# Nanobody design against a nucleoplasmin-like domain

The target is a nucleoplasmin-like domain-containing protein from Mesangiospermae.

Target sequence: MALPMEFWGVEVKAGQPLKVVPGEAKILHLSQASLGESKNSKSSDSVPLFVNFDGQKLVLGTLSPDKFPQLAFDLVFEKEFELSHNWKHGSVFFCGYMTVVQEGYPFAQIYILMEFIHQLDILCAWT

Starting nanobody, numbered sequentially along its chain: QVQLQESGGGLVQPGGSLRLSCAASGFAIILYIMSWVRQAPGEGREWVSSILNAGSRTYYADSVKGRFTIARDNVKNTLYLLMDSLKSDDTAVYYCARISLSRASFDSWGQGTQVTVSS

All structures and binding outcomes here are computed predictions, not measurements.

## The three binding loops and target residues 74 to 78

What happens when the nanobody takes two changes, asparagine 53 to tyrosine and leucine 101 to tryptophan?

Result: The mutant is predicted to impair binding, so the starting design remains the current lead. In CDR2, Asn53 lies against target Phe53 and Val76 and hydrogen-bonds to the Val76 backbone, while its own backbone bonds to target Glu78. In CDR3, Leu101 touches target His29, Val76, Met114 and Ile117. With both aromatic replacements, the nanobody cannot be placed reliably, and this mutant alone cannot show which change is responsible.

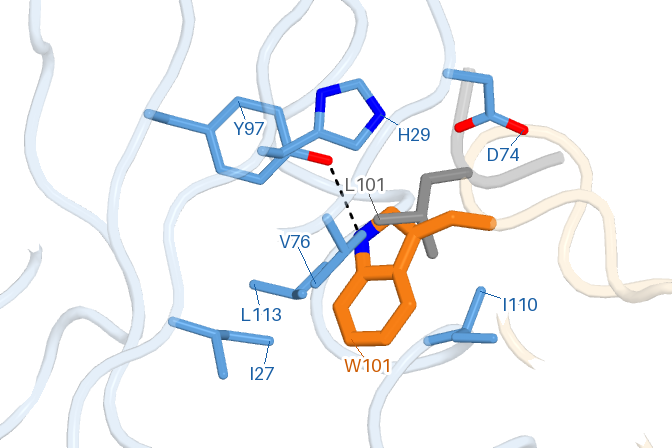
Leucine 101 to tryptophan, with the old side chain gray, the new one orange, and target residues including His29, Asp74 and Val76 blue. Dashes in these pictures mark polar contacts in a single prediction; the description keeps to bonds found in a majority of the models.

How does tyrosine 32 to asparagine, in CDR1, affect binding?

Result: Predicted binding is about the same, and the change is not kept. Tyr32 rests on target Leu75, whereas the smaller, polar Asn32 only grazes target Asp74. The ring's contact seems to contribute little.

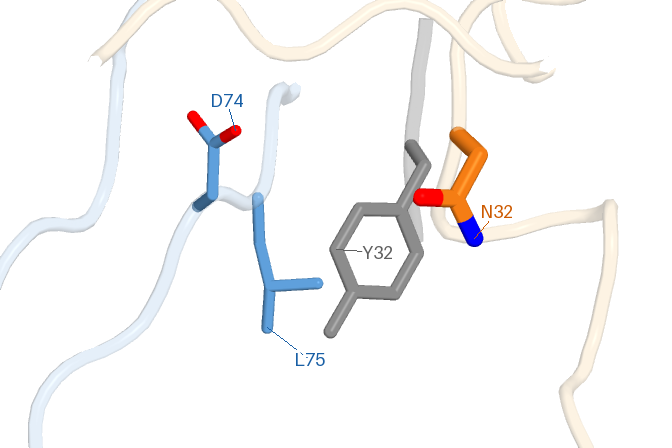
Tyrosine 32 to asparagine, beside target Asp74 and Leu75.

What does serine 56 to proline do in CDR2?

Result: It is predicted to impair binding and is dropped. Ser56 touches target Glu78 and hydrogen-bonds to it, while the mutant has no dependable binding position. Proline lacks both a hydroxyl and a backbone NH, so it may remove that bond as well as distort the loop.

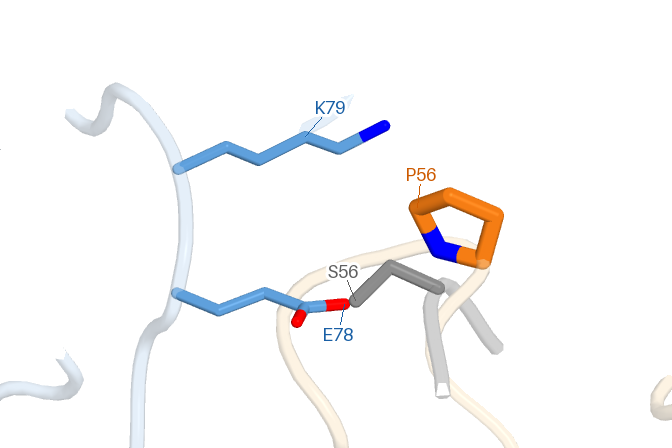
Serine 56 to proline, near target Glu78 and Lys79.

What about the neighbouring nanobody position, with glycine 55 to lysine?

Result: This too is predicted to impair binding, so glycine stays. The Gly55 backbone hydrogen-bonds to target Glu78. Lysine could in principle pair with that acid, yet no convincing complex emerges. The turn may need glycine's flexibility or lack room for a side chain.

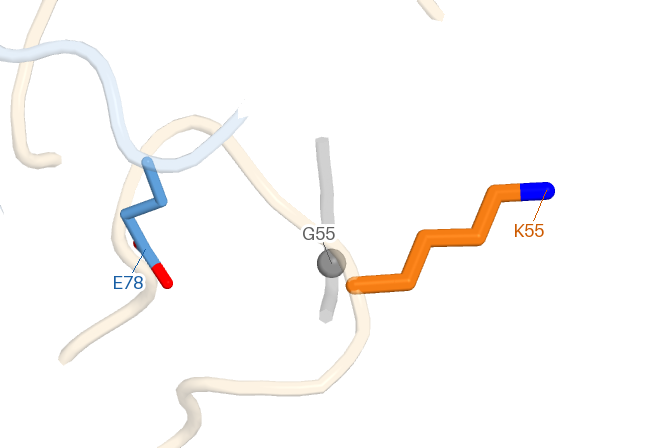
Glycine 55 to lysine, next to target Glu78.

How does the nanobody fare with leucine 101 to tryptophan alone?

Result: The change is predicted to improve binding, and this mutant becomes the current lead. Trp101 keeps leucine's contacts with target His29 and Val76 and its backbone hydrogen bond to Asp74, but trades target Met114 and Ile117 for Ile27, Ile110 and Leu113. The broad indole ring probably fills this largely hydrophobic space between strands and helix more fully.

Elsewhere, nanobody Trp47, Tyr59 and Ala104 gain contacts with target Tyr105, Gly104 and Ile110, respectively. Nanobody Arg57 loses its salt bridge to target Glu103, and Ser102 its backbone bond to target His118. Since tryptophan helps alone, the first mutant's setback points to Tyr53, by itself or in combination.

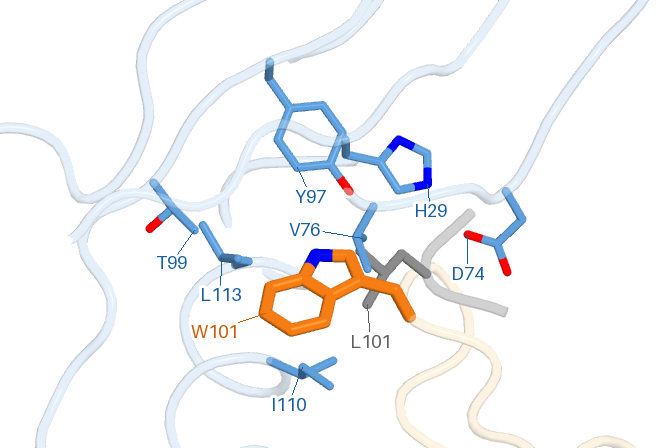
Leucine 101 to tryptophan, among target residues including His29, Val76, Tyr97, Ile110 and Leu113.

With Trp101 in place, what does tyrosine 32 to asparagine do to the nanobody?

Result: Again it is predicted to leave binding essentially unchanged, and Tyr32 stays. The contact with target Leu75 disappears, Asn32 finds no lasting partner, and nanobody Asn53 no longer rests on target Val76. In both backgrounds, the ring at position 32 looks dispensable.

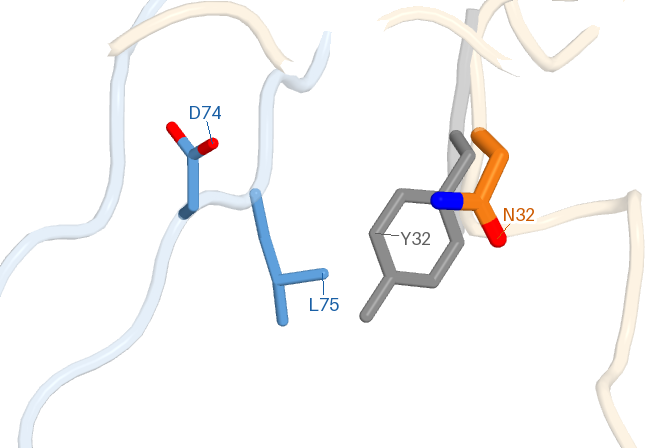
Tyrosine 32 to asparagine, with target Asp74 and Leu75.

## The target helix and the CDR2 turn

What follows from alanine 104 to glycine in CDR3?

Result: Binding is predicted to stay much the same, so the current lead stands. Ala104 sits against target Ile110, while glycine only brushes Phe107, Ile110 and Met114 on the target helix. Nanobody Trp47 gains a contact with target Pro106, as Ser56 and Arg57 lose their packing against target Glu78 and Val101. The alanine methyl group appears to matter little overall.

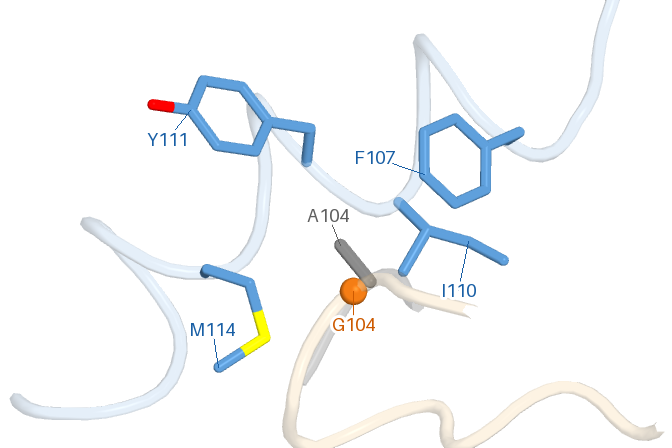
Alanine 104 to glycine, facing target Phe107, Ile110, Tyr111 and Met114.

How do asparagine 53 to proline and arginine 57 to isoleucine act together in CDR2?

Result: The pair is predicted to improve binding, and both join Trp101 in the current lead. Pro53 retains the contact with target Phe53 but gives up asparagine's contact with Val76 and its hydrogen bonds to Val76 and Glu78. Ile57 touches target Val101, as arginine does, and also Glu78. Nearby, packing against Glu78 passes from nanobody Ser56 to Ala54.

Proline may hold the turn in a suitable shape, and isoleucine may offer a firmer nonpolar surface than flexible arginine. Because they arrive together, neither can be given the credit.

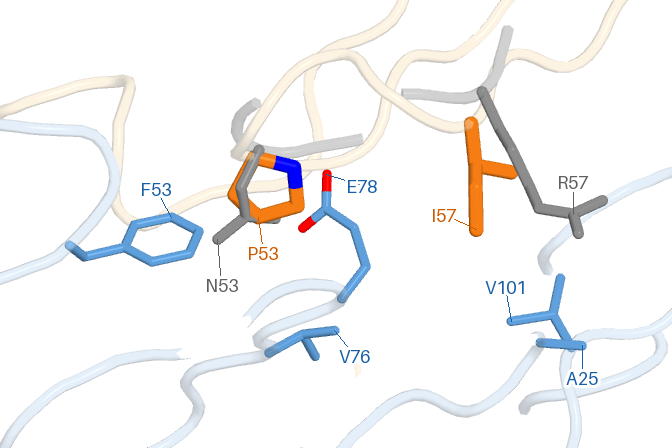
Asparagine 53 to proline and arginine 57 to isoleucine, near target Phe53, Val76, Glu78 and Val101.

Back in CDR3, what is the effect of alanine 104 to tyrosine?

Result: Tyrosine is predicted to impair binding and is not carried forward. It keeps alanine's contact with target Ile110, reaches Leu113 and hydrogen-bonds to Gln109, but the nanobody shifts on the target. Although other contacts form, Trp101 loses its packing against target Ile27 and a hydrogen bond to target Tyr97. The bulky ring probably gains its own contacts at the expense of the tryptophan's fit.

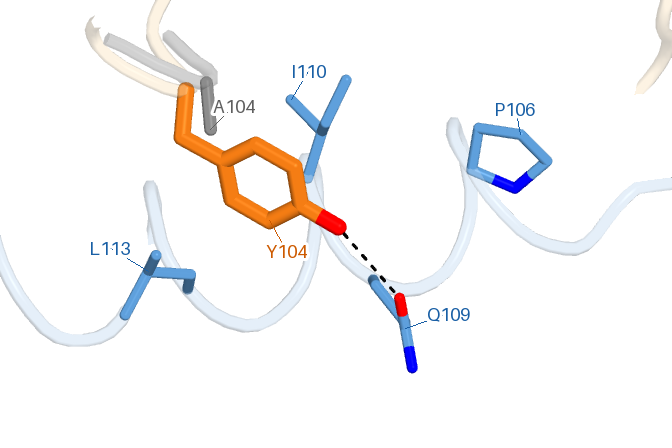
Alanine 104 to tyrosine, with the old binder overlaid on the new pose, beside target Pro106, Gln109, Ile110 and Leu113.

What if CDR3 combines isoleucine 99 to valine with alanine 104 to glycine?

Result: The predicted effect on binding is about neutral, and neither change is kept. Ile99 lies against target Phe107, whereas Val99 only skims target Ile110. Glycine again replaces alanine's Ile110 contact with glancing ones along the helix. This part of the interface seems to tolerate modest trimming.

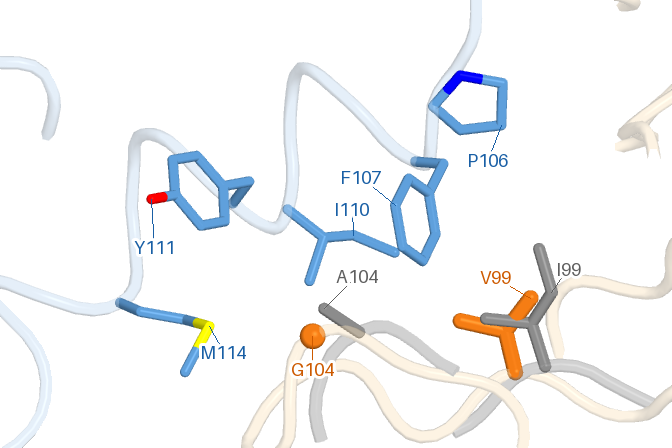
Isoleucine 99 to valine and alanine 104 to glycine, opposite target Phe107, Ile110, Tyr111 and Met114.

## The target strands and the loop before the helix

How does the nanobody respond to isoleucine 30 to asparagine together with serine 100 to asparagine?

Result: This mutant is predicted to impair binding severely and is set aside. Ile30 covers target Phe53, Gln56 and Leu58, while Asn30 offers just a hydrogen bond to Gln56. Ser100 hydrogen-bonds to target Asp74, which Asn100 scarcely reaches. In addition, nanobody Asn74 swaps a backbone bond to target Gln56 for a bond to Asp54, and Ile99 leaves target Phe107. Losing hydrophobic cover, losing the serine's bond, or both could explain the drop.

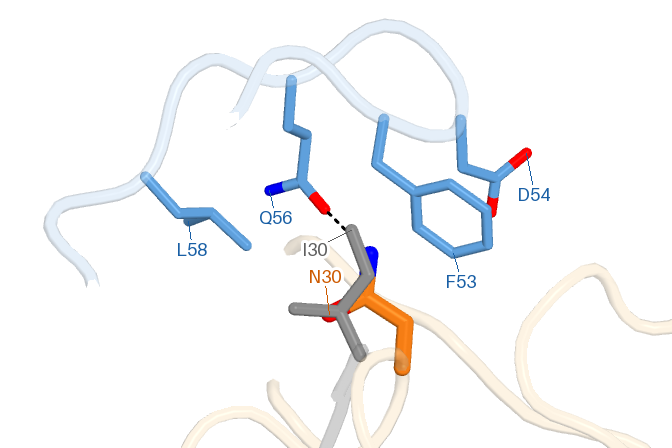
Isoleucine 30 to asparagine, with the old binder overlaid on the new pose, near target Phe53, Asp54, Gln56 and Leu58.

What comes of leucine 52 to asparagine plus tyrosine 59 to tryptophan in CDR2?

Result: Together they are predicted to impair binding greatly, leaving the current lead in place. Leu52 rests on target Glu78. Tyr59 lies along target Gly104 and Pro106 and hydrogen-bonds to the backbone of target Gln102. The mutant gives no trustworthy arrangement to compare. Asparagine removes nonpolar surface, and tryptophan adds bulk while losing the hydroxyl, so either could be at fault.

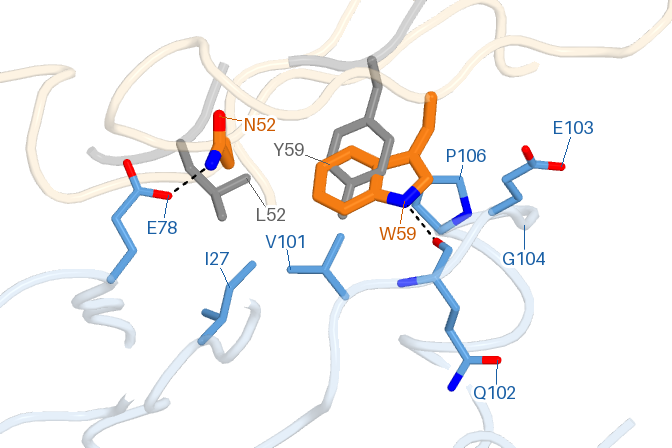
Leucine 52 to asparagine and tyrosine 59 to tryptophan, with target residues including Ile27, Glu78, Gln102 and Pro106.

What does proline 53 to alanine do to the nanobody?

Result: Alanine is predicted to impair binding, so Pro53 stays. Both residues touch target Phe53, and nanobody Leu31 even gains a contact with target Leu58, so the contacts do not explain the loss. Proline's advantage over alanine may lie in restraining the backbone.

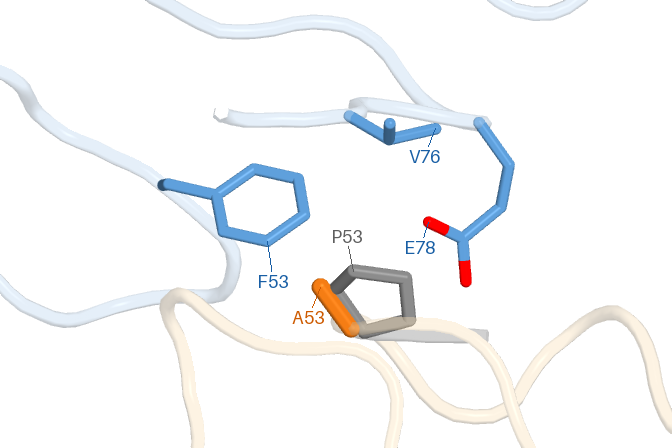
Proline 53 to alanine, beside target Phe53, Val76 and Glu78.

In the same turn, how does glycine 55 to asparagine fare?

Result: It is predicted to impair binding sharply and is discarded. Gly55 makes its backbone bond to target Glu78, but with asparagine the complex cannot be modelled with confidence. Both a long, charged side chain and a shorter, neutral one fare poorly here, suggesting a need for glycine's small size or backbone freedom.

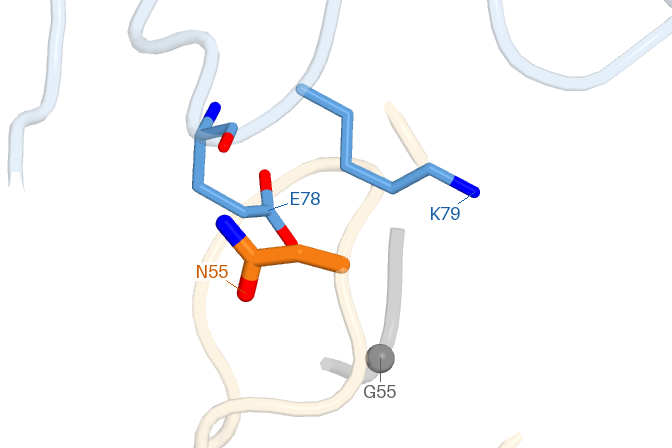
Glycine 55 to asparagine, with the mutant overlaid on the earlier design's pose, near target Glu78 and Lys79.

## Around target Val76 and Phe107

What is the effect of isoleucine 33 to tyrosine in CDR1?

Result: The change is predicted to impair binding, and Ile33 is retained. Tyrosine preserves the contact with target Val76 and extends to target Pro106. Despite some gains elsewhere, nanobody Tyr59 loses target Gly104 and Pro106, and Ala54 loses its packing against target Glu78. The new ring may compete with Tyr59 for the same surface.

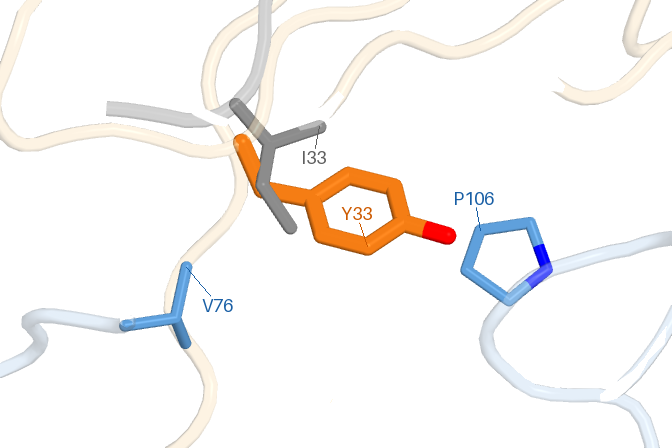
Isoleucine 33 to tyrosine, with target Val76 and Pro106.

What happens with leucine 52 to phenylalanine in CDR2?

Result: Phenylalanine is predicted to improve binding, making this mutant the current lead. Phe52 keeps leucine's contact with target Glu78 and adds target Ile27 and Val76, with no losses elsewhere. Nanobody Trp101 also touches those two hydrophobic residues, so the rings probably cover a shared nonpolar patch.

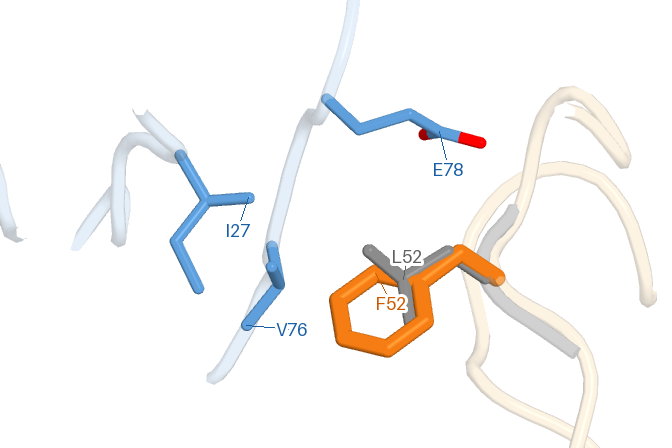
Leucine 52 to phenylalanine, beside target Ile27, Val76 and Glu78.

How does serine 105 to tryptophan, in CDR3, affect binding?

Result: This mutant is predicted to impair binding and is not adopted. Serine and tryptophan alike make only marginal contact with target Phe107. The extra bulk adds no firm interaction, and the contacts leave the decline unexplained.

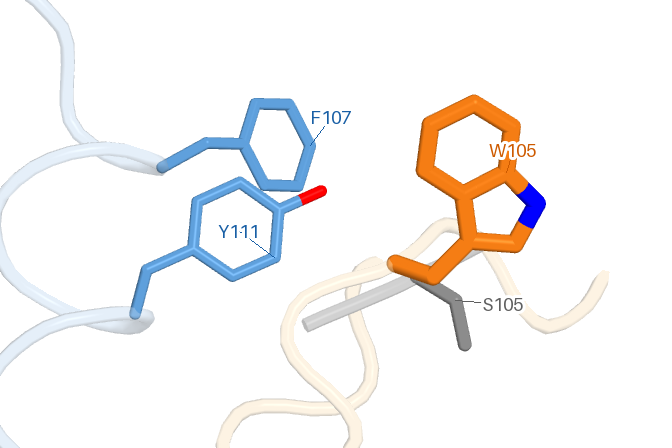
Serine 105 to tryptophan, near target Phe107 and Tyr111.

## The whole interface

The best design carries leucine 52 to phenylalanine, asparagine 53 to proline, arginine 57 to isoleucine and leucine 101 to tryptophan. Together, these changes are predicted to improve binding greatly over the start, and the interface is modelled with confidence.

Final sequence: QVQLQESGGGLVQPGGSLRLSCAASGFAIILYIMSWVRQAPGEGREWVSSIFPAGSITYYADSVKGRFTIARDNVKNTLYLLMDSLKSDDTAVYYCARISWSRASFDSWGQGTQVTVSS

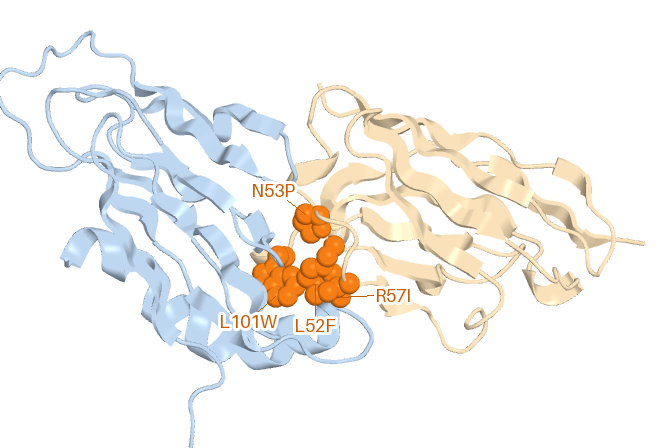
The whole final complex, with the target pale blue, the nanobody pale orange and the side chains that differ from the start as orange spheres.

The predictions favor aromatic side chains at nanobody positions 52 and 101, both covering target Ile27 and Val76, with Trp101 also touching target His29 and Ile110 and hydrogen-bonding to Tyr97. In CDR2, they favor Pro53 against target Phe53, introduced together with Ile57 against target Val101. They also favor keeping Gly55 and Ser56, which hydrogen-bond to target Glu78.

Paired changes give less direct support for three more nanobody residues: hydrophobic Ile30 over target Phe53 and Leu58, small polar Ser100 at target Asp74, and Tyr59 along the target segment from Gln102 to Pro106. Nanobody positions 32, 99 and 104 tolerate the smaller residues tried, without benefit.

The predictions argue against replacing nanobody Gly55, putting proline at 56, using alanine or probably tyrosine at 53, or adding large rings at 33, 104 or 105. Added bulk appears to suit this target where it reaches the Ile27 and Val76 patch while leaving the neighbouring nanobody residues well packed.